# Fitting a minibinder to the cupin protein WbuC

This site poses a problem of mixed chemistry. Across its strands and loops, aromatic and aliphatic side chains lie among histidines and charges of both signs, so a binder must cover nonpolar surface while satisfying the polar groups it buries. The target is a cupin fold metalloprotein, a WbuC cupin domain-containing protein from Alteromonadaceae, and the binder has 63 residues. All structures and outcomes here are computed predictions, not measurements.

Target sequence: MLANNEDVTSKQSAVERMGIKRFDKTLFENLKAQADRSSRRRAHLNVHNNYQDPVQRLFIAMMPDSYVRPHRHTQPHKWEFFMVLDGELDLIFFDEQGRCEQRISLCANGETSGVEIPPNVWHATTCHSPVVFMEVKQGPYEVTDDKGFAPWSPEEGSALVPDFLARVKQVREGEYLNDK

Starting binder: MTFLELLQQKRNRSEDQEEKQILQKIYNQLVASGGDLDAVFGSSDLSKKEKKFLKEYIDMYQS

Predicted complex (target, then binder):
Amino acid sequence: MLANNEDVTSKQSAVERMGIKRFDKTLFENLKAQADRSSRRRAHLNVHNNYQDPVQRLFIAMMPDSYVRPHRHTQPHKWEFFMVLDGELDLIFFDEQGRCEQRISLCANGETSGVEIPPNVWHATTCHSPVVFMEVKQGPYEVTDDKGFAPWSPEEGSALVPDFLARVKQVREGEYLNDK
Amino acid sequence: MTFLELLQQKRNRSEDQEEKQILQKIYNQLVASGGDLDAVFGSSDLSKKEKKFLKEYIDMYQS
């Protein structure tokens, strides 16, 4: 029986009563379990209290079969800071035609654990095993902010996704996703 | 594509009538609030299930 979230962390410390937030291994294991149960095979935990907060920071757990559609953020303030906390995350960067320009492995406690992605850079994330990472981005989050999805990529839920995702996991710098 | 446009697209493409109704309700609340997500989440007009549904769409769009 793995209903281990039923008894919420009832041992809340005095530090947490002062408003100090603690992020421990149990939190991250629970987030991975949540990702494993989800249809999108990933789970988000926002640390910010409001979407209006000027600094948005969140944890993401992701399973290997989660599909993150290649995308970019088009507004000049939409940088994204990534730091891997547990496991390994692959970041793949593309040109306008879906050619892999760069592939970076981010590893908790490895040579490279994080990056900051500037606006207007096509990118996708994937992993070969469960991963937990954090994102930091400038808020507020606005529902009218624009996000570009790569036109050479399938929508989430498409029957094309399994083959496409497998290609994203293996594409090397200089190669196109749909090599002919 | 904006988040509001994504909600419209998902509503239009859905074959699940309950899903369409939830997406329409969320879209209307966002428009009525001037795009204020915090007000929509704090509102009693959406159920806990509907707020969970909204959170999942935001998470998909954010990543």
């Amino acid at each position: 029986m793995l209903a281990n979230n039923e008894d919420v962390t009832s041992k809340q410390s005095a530090v947490e009563r002062m408003g100090i937030k603690r992020f421990d291994k149990t939190l991250f294991e629970n987030l991975k379990a949540q990702a494993d149960r989800s249809s999108r095979r990933r789970a988000h935990l926002n640390v910010h209290n409001n979407y209006q907060d000027p600094v948005q920071r969140l944890f993401i757990a992701m399973m290997p079969d989660s599909y993150v559609r290649p995308h970019r953020h088009t507004q000049p303030h939409k940088w994204e800071f990534f730091m891997v906390l547990d496991g390994e995350l692959d970041l793949i960067f593309f040109d306008e035609q879906g050619r892999c320009e760069q592939r970076i492995s981010l590893c908790a406690n490895g040579e490279t654990s994080g990056v900051e992605i500037p606006p207007n850079v096509w990118h996708a994330t994937t992993c070969h095993s469960p991963v937990v990472f954090m994102e930091v981005k400038q808020g507020p989050y606005e529902v009218t902010d624009d996000k570009g999805f790569a036109p050479w990529s399938p929508e989430e839920g498409s029957a094309l996704v399994p083959d496409f995702l497998a290609r994203v996991k293996q594409v090397r710098e200089g190669e196109y996703l749909n090599d002919k | 594509m904006t988040f509001l446009e994504l909600l419209q697209q998902k509503r239009n493409r859905s074959e699940d009538q309950e899903e369409k109704q939830i997406l329409q309700k969320i879209y209307n609340q966002l428009v009525a609030s001037g795009g204020d997500l915090d007000a929509v989440f704090g509102s009693s007009d959406l159920s806990k299930k509907e707020k969970k549904f909204l959170k999942e769409y935001i998470d998909m769009y954010q990543s």

Initially, the binder's N-terminus runs along the target loop from V143 to K147, helix 3 rests against target Y51, and helix 4 and the tail reach toward target H44, H71 and Y141. Each trial is compared with the parent sequence, the best design up to that point.

## 1. L4→Y

L4→Y, in helix 1, is predicted to be harmless but no improvement, so leucine stays. Leucine packs on target V143 and shares a backbone hydrogen bond with it. Tyrosine loses that bond but extends the packing to target T144, possibly an even trade.

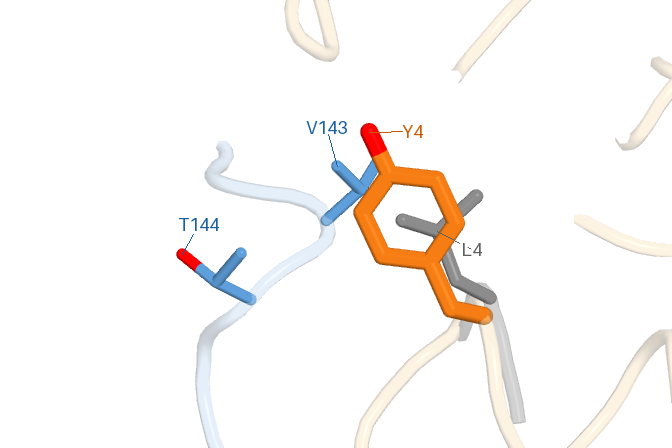
L4→Y beside target V143 and T144, with the old side chain gray, the new one orange and target residues blue. Each close-up shows one of several predicted models, with close polar atoms joined by dashes; a bond that most other predictions lack is treated as absent in the text.

## 2. L37→I + S63→T

This pair is expected to enhance affinity and is carried forward. In helix 3, isoleucine covers target Y51, Y141 and V143, as leucine does. At the C-terminus, threonine keeps serine's backbone hydrogen bond to target H71. Binder Q62 gains hydrogen bonds to target H44 and N46, though binder Y61 stops packing on Y141. Both new side chains are β-branched and may restrict local motion, but neither can be credited alone.

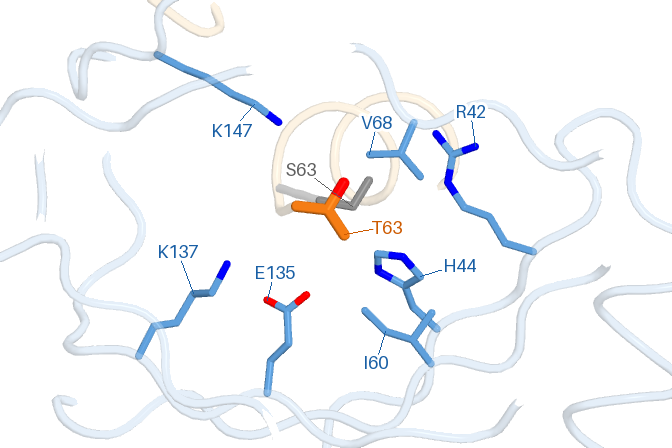
S63→T among target R42, H44, I60, V68, E135, K137 and K147.

## 3. E15→K

Reversing this loop charge leaves predicted binding about the same, and the parent sequence stands. Neither glutamate nor lysine makes a lasting target contact, which probably explains the indifference.

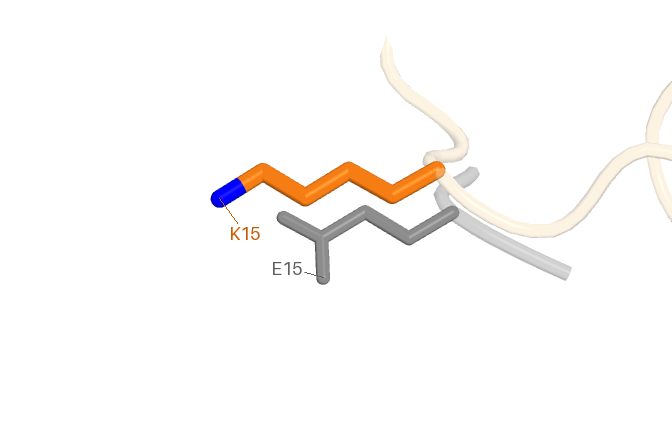
E15→K, with no target residue near enough to draw.

## 4. Y61→H

Y61→H, in helix 4, is predicted to be helpful and enters the parent sequence. Tyrosine packs on target K147 and F149 and hydrogen-bonds to the backbone of D145 and K147. Histidine gives up F149 and the bonds to K147, but packs on target Y141 and hydrogen-bonds to it. Its smaller ring, with nitrogens that can donate or accept, may suit this neighbor better. Binder L30 also comes to rest on target V143.

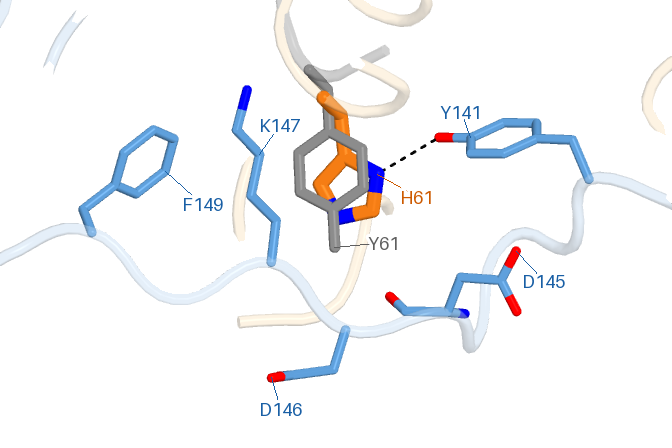
Y61→H beside target Y141, D145, D146, K147 and F149.

## 5. L4→Y

In the updated parent sequence, L4→Y is again predicted to make little difference and is not kept. Both side chains now simply pack on target V143, so the larger ring seems to add nothing useful.

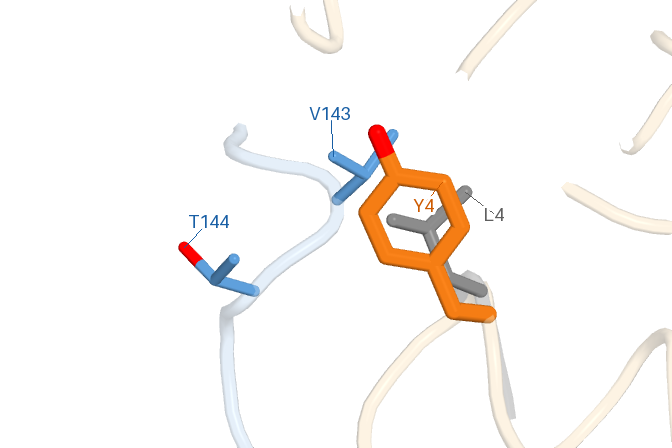
L4→Y next to target V143 and T144.

## 6. E56→D

Shortening this helix 4 acid is predicted to be harmless, without a gain, and glutamate remains. Either residue hydrogen-bonds to target R40 through its backbone, a contact that should depend little on side-chain length.

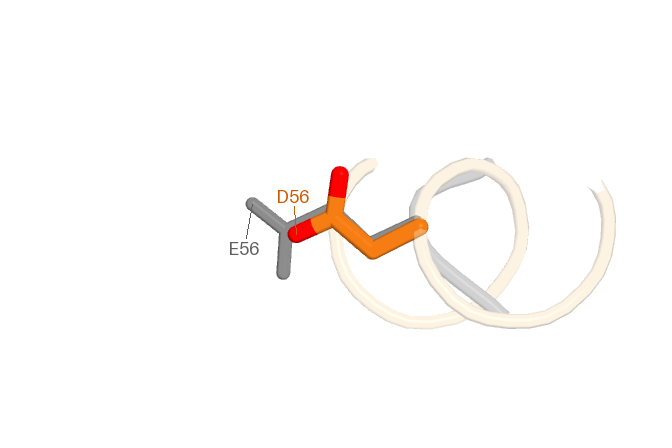
E56→D, with no target residue within drawing range.

## 7. R13→K

With R13→K in helix 1, expected affinity is essentially unchanged, so arginine is retained. Lysine preserves the salt bridge to target E155, suggesting that either positive group can serve.

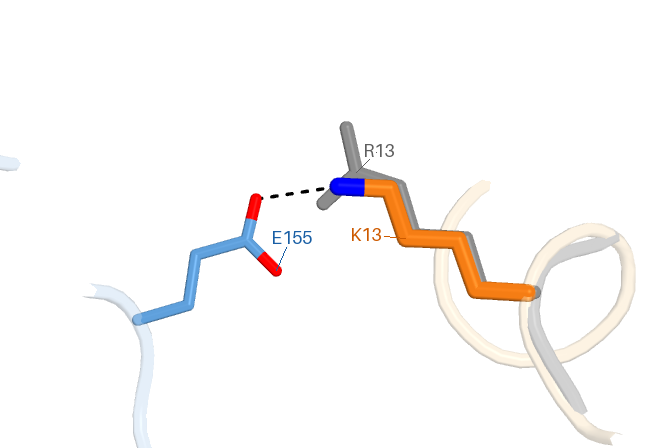
R13→K beside target E155.

## 8. L30→Q + G35→Q

The double mutant is predicted to bind far worse and is dropped. In the parent sequence, L30 in helix 2 packs on target V143, while loop residue G35 only grazes it. The variant has no reliable pose, so its contacts cannot be read. A polar amide may cover valine poorly, or the loop may need glycine's flexibility; the trial cannot separate these explanations.

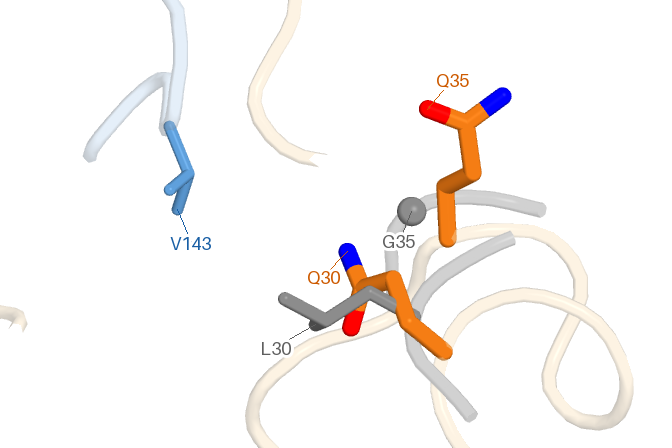
L30→Q + G35→Q near target V143.

## 9. T63→D

T63→D is expected to reduce affinity, so threonine stays. In the current parent sequence, threonine packs on target H44 and E135. Aspartate trades that packing for salt bridges to target R40 and R42 and a hydrogen bond to H44, but lies near the like charge of target E156. Repulsion and the cost of stripping water from a carboxylate may outweigh the new pairings.

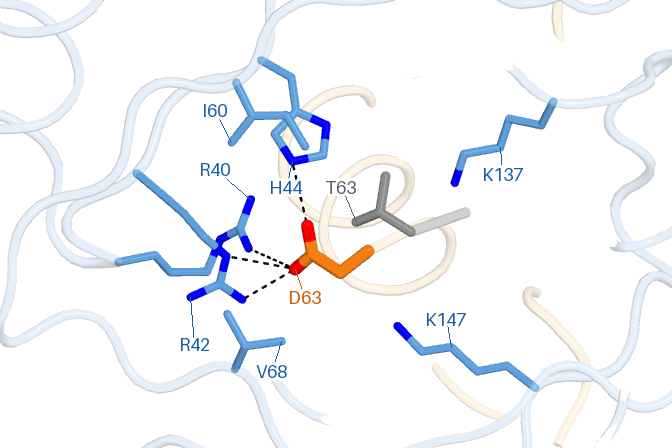
T63→D among target R40, R42, H44, I60, V68, K137 and K147.

## 10. F3→W

Enlarging this helix 1 ring is predicted to be very harmful, and the mutation is discarded. Phenylalanine packs on target V143 and shares a backbone hydrogen bond with it. Tryptophan keeps both, adding packing on target Y141 and a backbone bond to D145. However, binder H61 loses its packing and hydrogen bond with Y141. The bulky indole may gain its contacts by displacing a more valuable one.

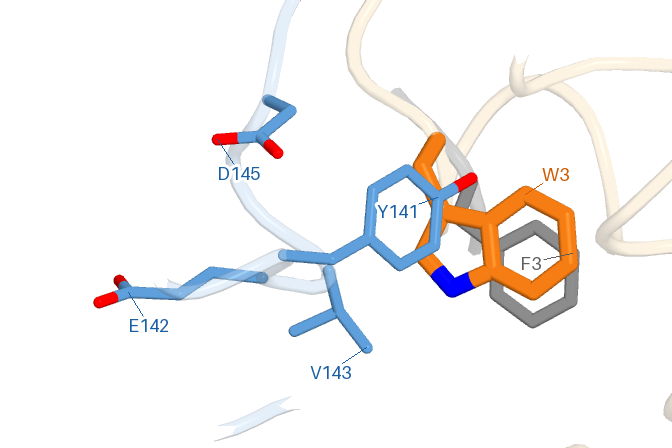
F3→W beside target Y141, E142, V143 and D145.

## 11. I37→D + M60→D

This variant is predicted to bind worse and is set aside. Binder D37 still touches target Y51 and V143 but loses isoleucine's contact with Y141, and binder L4 and L30 leave V143. In helix 4, D60 keeps methionine's packing on target R40 and adds salt bridges to R40 and R42, while approaching the negative E156. Charge on a nonpolar patch, repulsion, or both could be responsible.

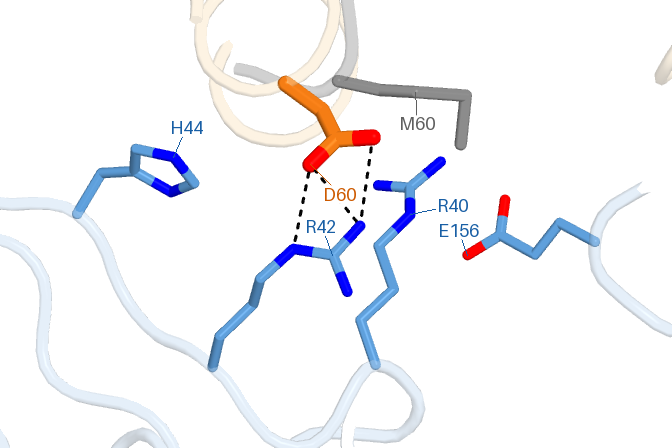
M60→D near target R40, R42, H44 and E156.

## 12. F41→Y + I58→K

Together these mutations are expected to reduce affinity sharply, and neither is kept. In the parent sequence, F41 in helix 3 packs on target Y51, and I58 in helix 4 packs on Y51 and Y141. The variant cannot be placed with confidence. Burying lysine's charge against these rings is a plausible cost, although the added hydroxyl at position 41 may also contribute.

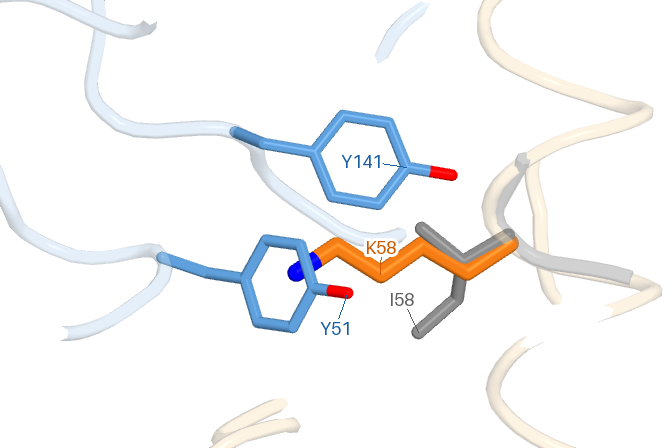
I58→K, laid onto the earlier design's pose, beside target Y51 and Y141.

## 13. Q9→Y

The design with Q9→Y in helix 1 is predicted to bind better and becomes the parent sequence. Glutamine scarcely reaches target E155, whereas tyrosine packs on it and hydrogen-bonds to it. A ring tipped with a hydroxyl can meet both the aliphatic stem and the carboxylate of a glutamate, which may explain the gain. Binder M60 also picks up packing on target F149.

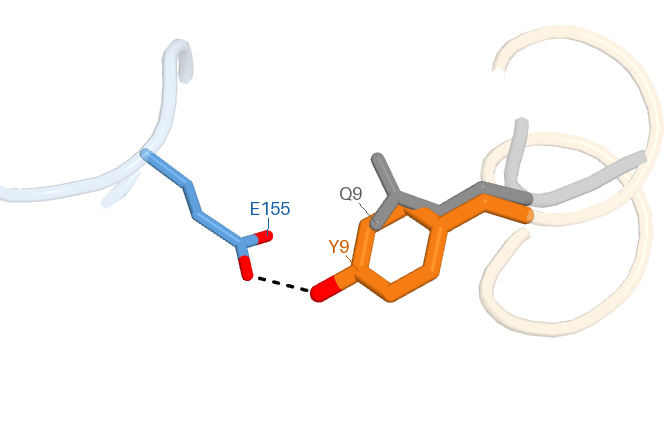
Q9→Y beside target E155.

## 14. T63→W

T63→W is predicted to be harmful and is not adopted. Tryptophan keeps threonine's packing on target H44 and E135 and reaches target I60, V68, F82 and F133. Yet its backbone hydrogen bonds shift from target H71 and H73 to R40 and R42, and binder Y9 and R13 lose their packing and salt bridge, respectively, with target E155. Accommodating the large ring may pull the binder out of position elsewhere.

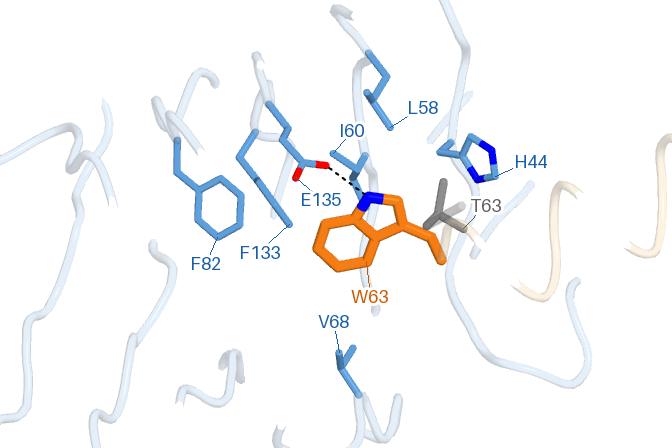
T63→W, with the old binder laid onto the new pose, among target H44, L58, I60, V68, F82, F133 and E135.

## 15. R13→Q + L30→F

Predicted binding is far worse with this pair, so the parent sequence is unchanged. Neutral glutamine loses arginine's salt bridge to target E155 and finds no stable replacement. Phenylalanine packs on target V143 as leucine does, but binder H61 stops packing on target Y141. Either the missing charge or the extra bulk could account for the drop.

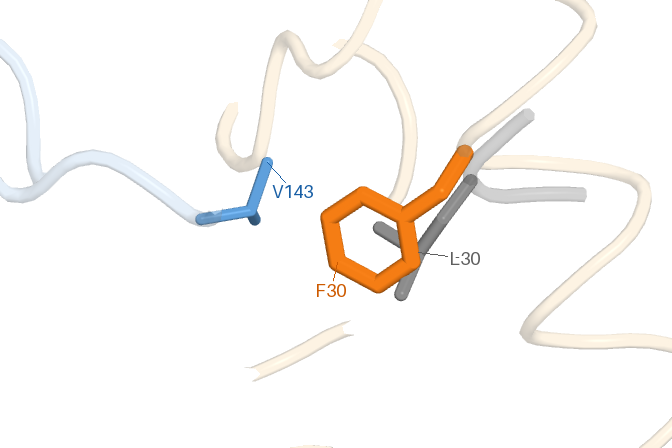
L30→F next to target V143.

## 16. H61→Y

Restoring tyrosine is expected to reduce affinity greatly, and histidine stays. Tyrosine packs on target Y141, K147 and F149 and bonds to the backbone of D145 and K147, but lacks histidine's hydrogen bond to Y141. Neighboring binder Q62 also loses its hydrogen bond to target Q56. As in trial 4, the preference for histidine coincides with its bond to Y141, suggesting that this bond matters.

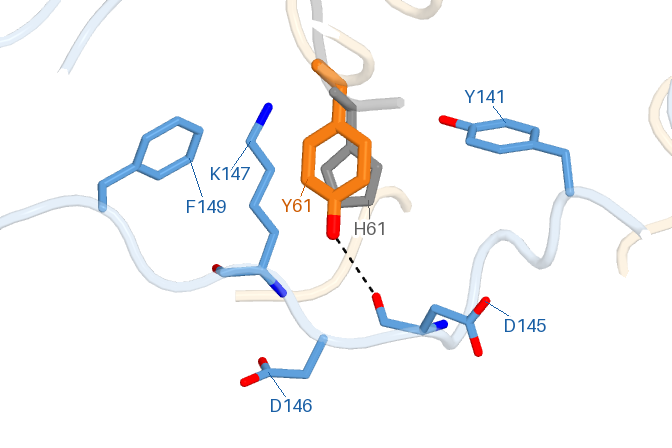
H61→Y among target Y141, D145, D146, K147 and F149.

## 17. K10→E

K10→E, in helix 1, is predicted to be harmless, with no clear benefit, and is not kept. Lysine only brushes target E156, and glutamate has no persistent contact, so there is probably little to lose.

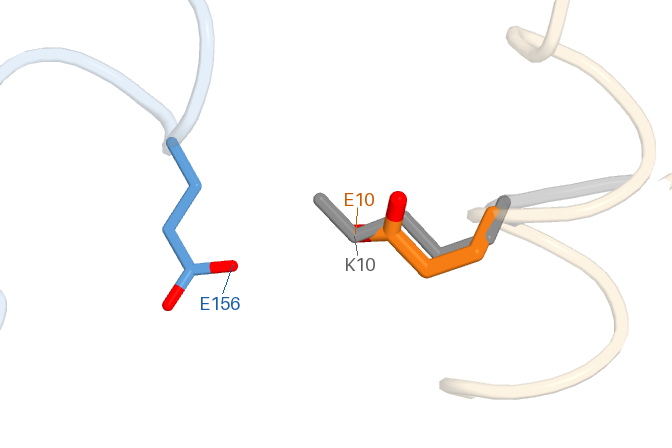
K10→E near target E156.

## What this target wants from a binder

The best design is the one from trial 13, carrying Q9→Y + L37→I + Y61→H + S63→T. It is predicted to bind far better than the starting binder, and its interface is modelled with confidence.

Final binder: MTFLELLQYKRNRSEDQEEKQILQKIYNQLVASGGDIDAVFGSSDLSKKEKKFLKEYIDMHQT

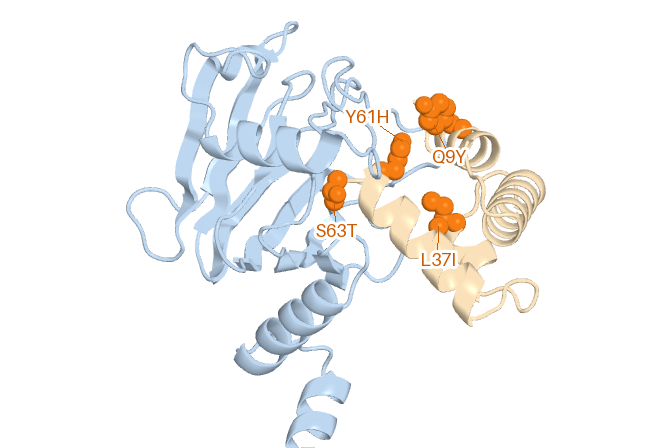
The final complex, with the target pale blue, the binder pale orange and side chains that differ from the start as orange spheres.

The predictions favor nonpolar cover for target Y51, Y141 and V143, supplied by binder F3, L4, L30, I37, F41 and I58. Position 4 tolerates tyrosine, but position 3 prefers phenylalanine to tryptophan. Variants with polar or charged residues at 30, 37 or 58 fare worse, though each carries a second mutation.

Among polar contacts, the predictions favor histidine at binder 61 for target Y141, and tyrosine at 9 for target E155, alongside arginine or lysine at 13. At 63, they favor a small, neutral residue such as threonine, with its backbone bonded to target H71 and H73. Binder positions 10, 15 and 56 tolerate the substitutions tried.

They disfavor tyrosine at 61, aspartate or tryptophan at 63, and possibly aspartate at 60, where salt bridges to target R40 and R42 come with proximity to E156. On this surface, a new contact appears worthwhile only if it does not cost more valuable ones elsewhere.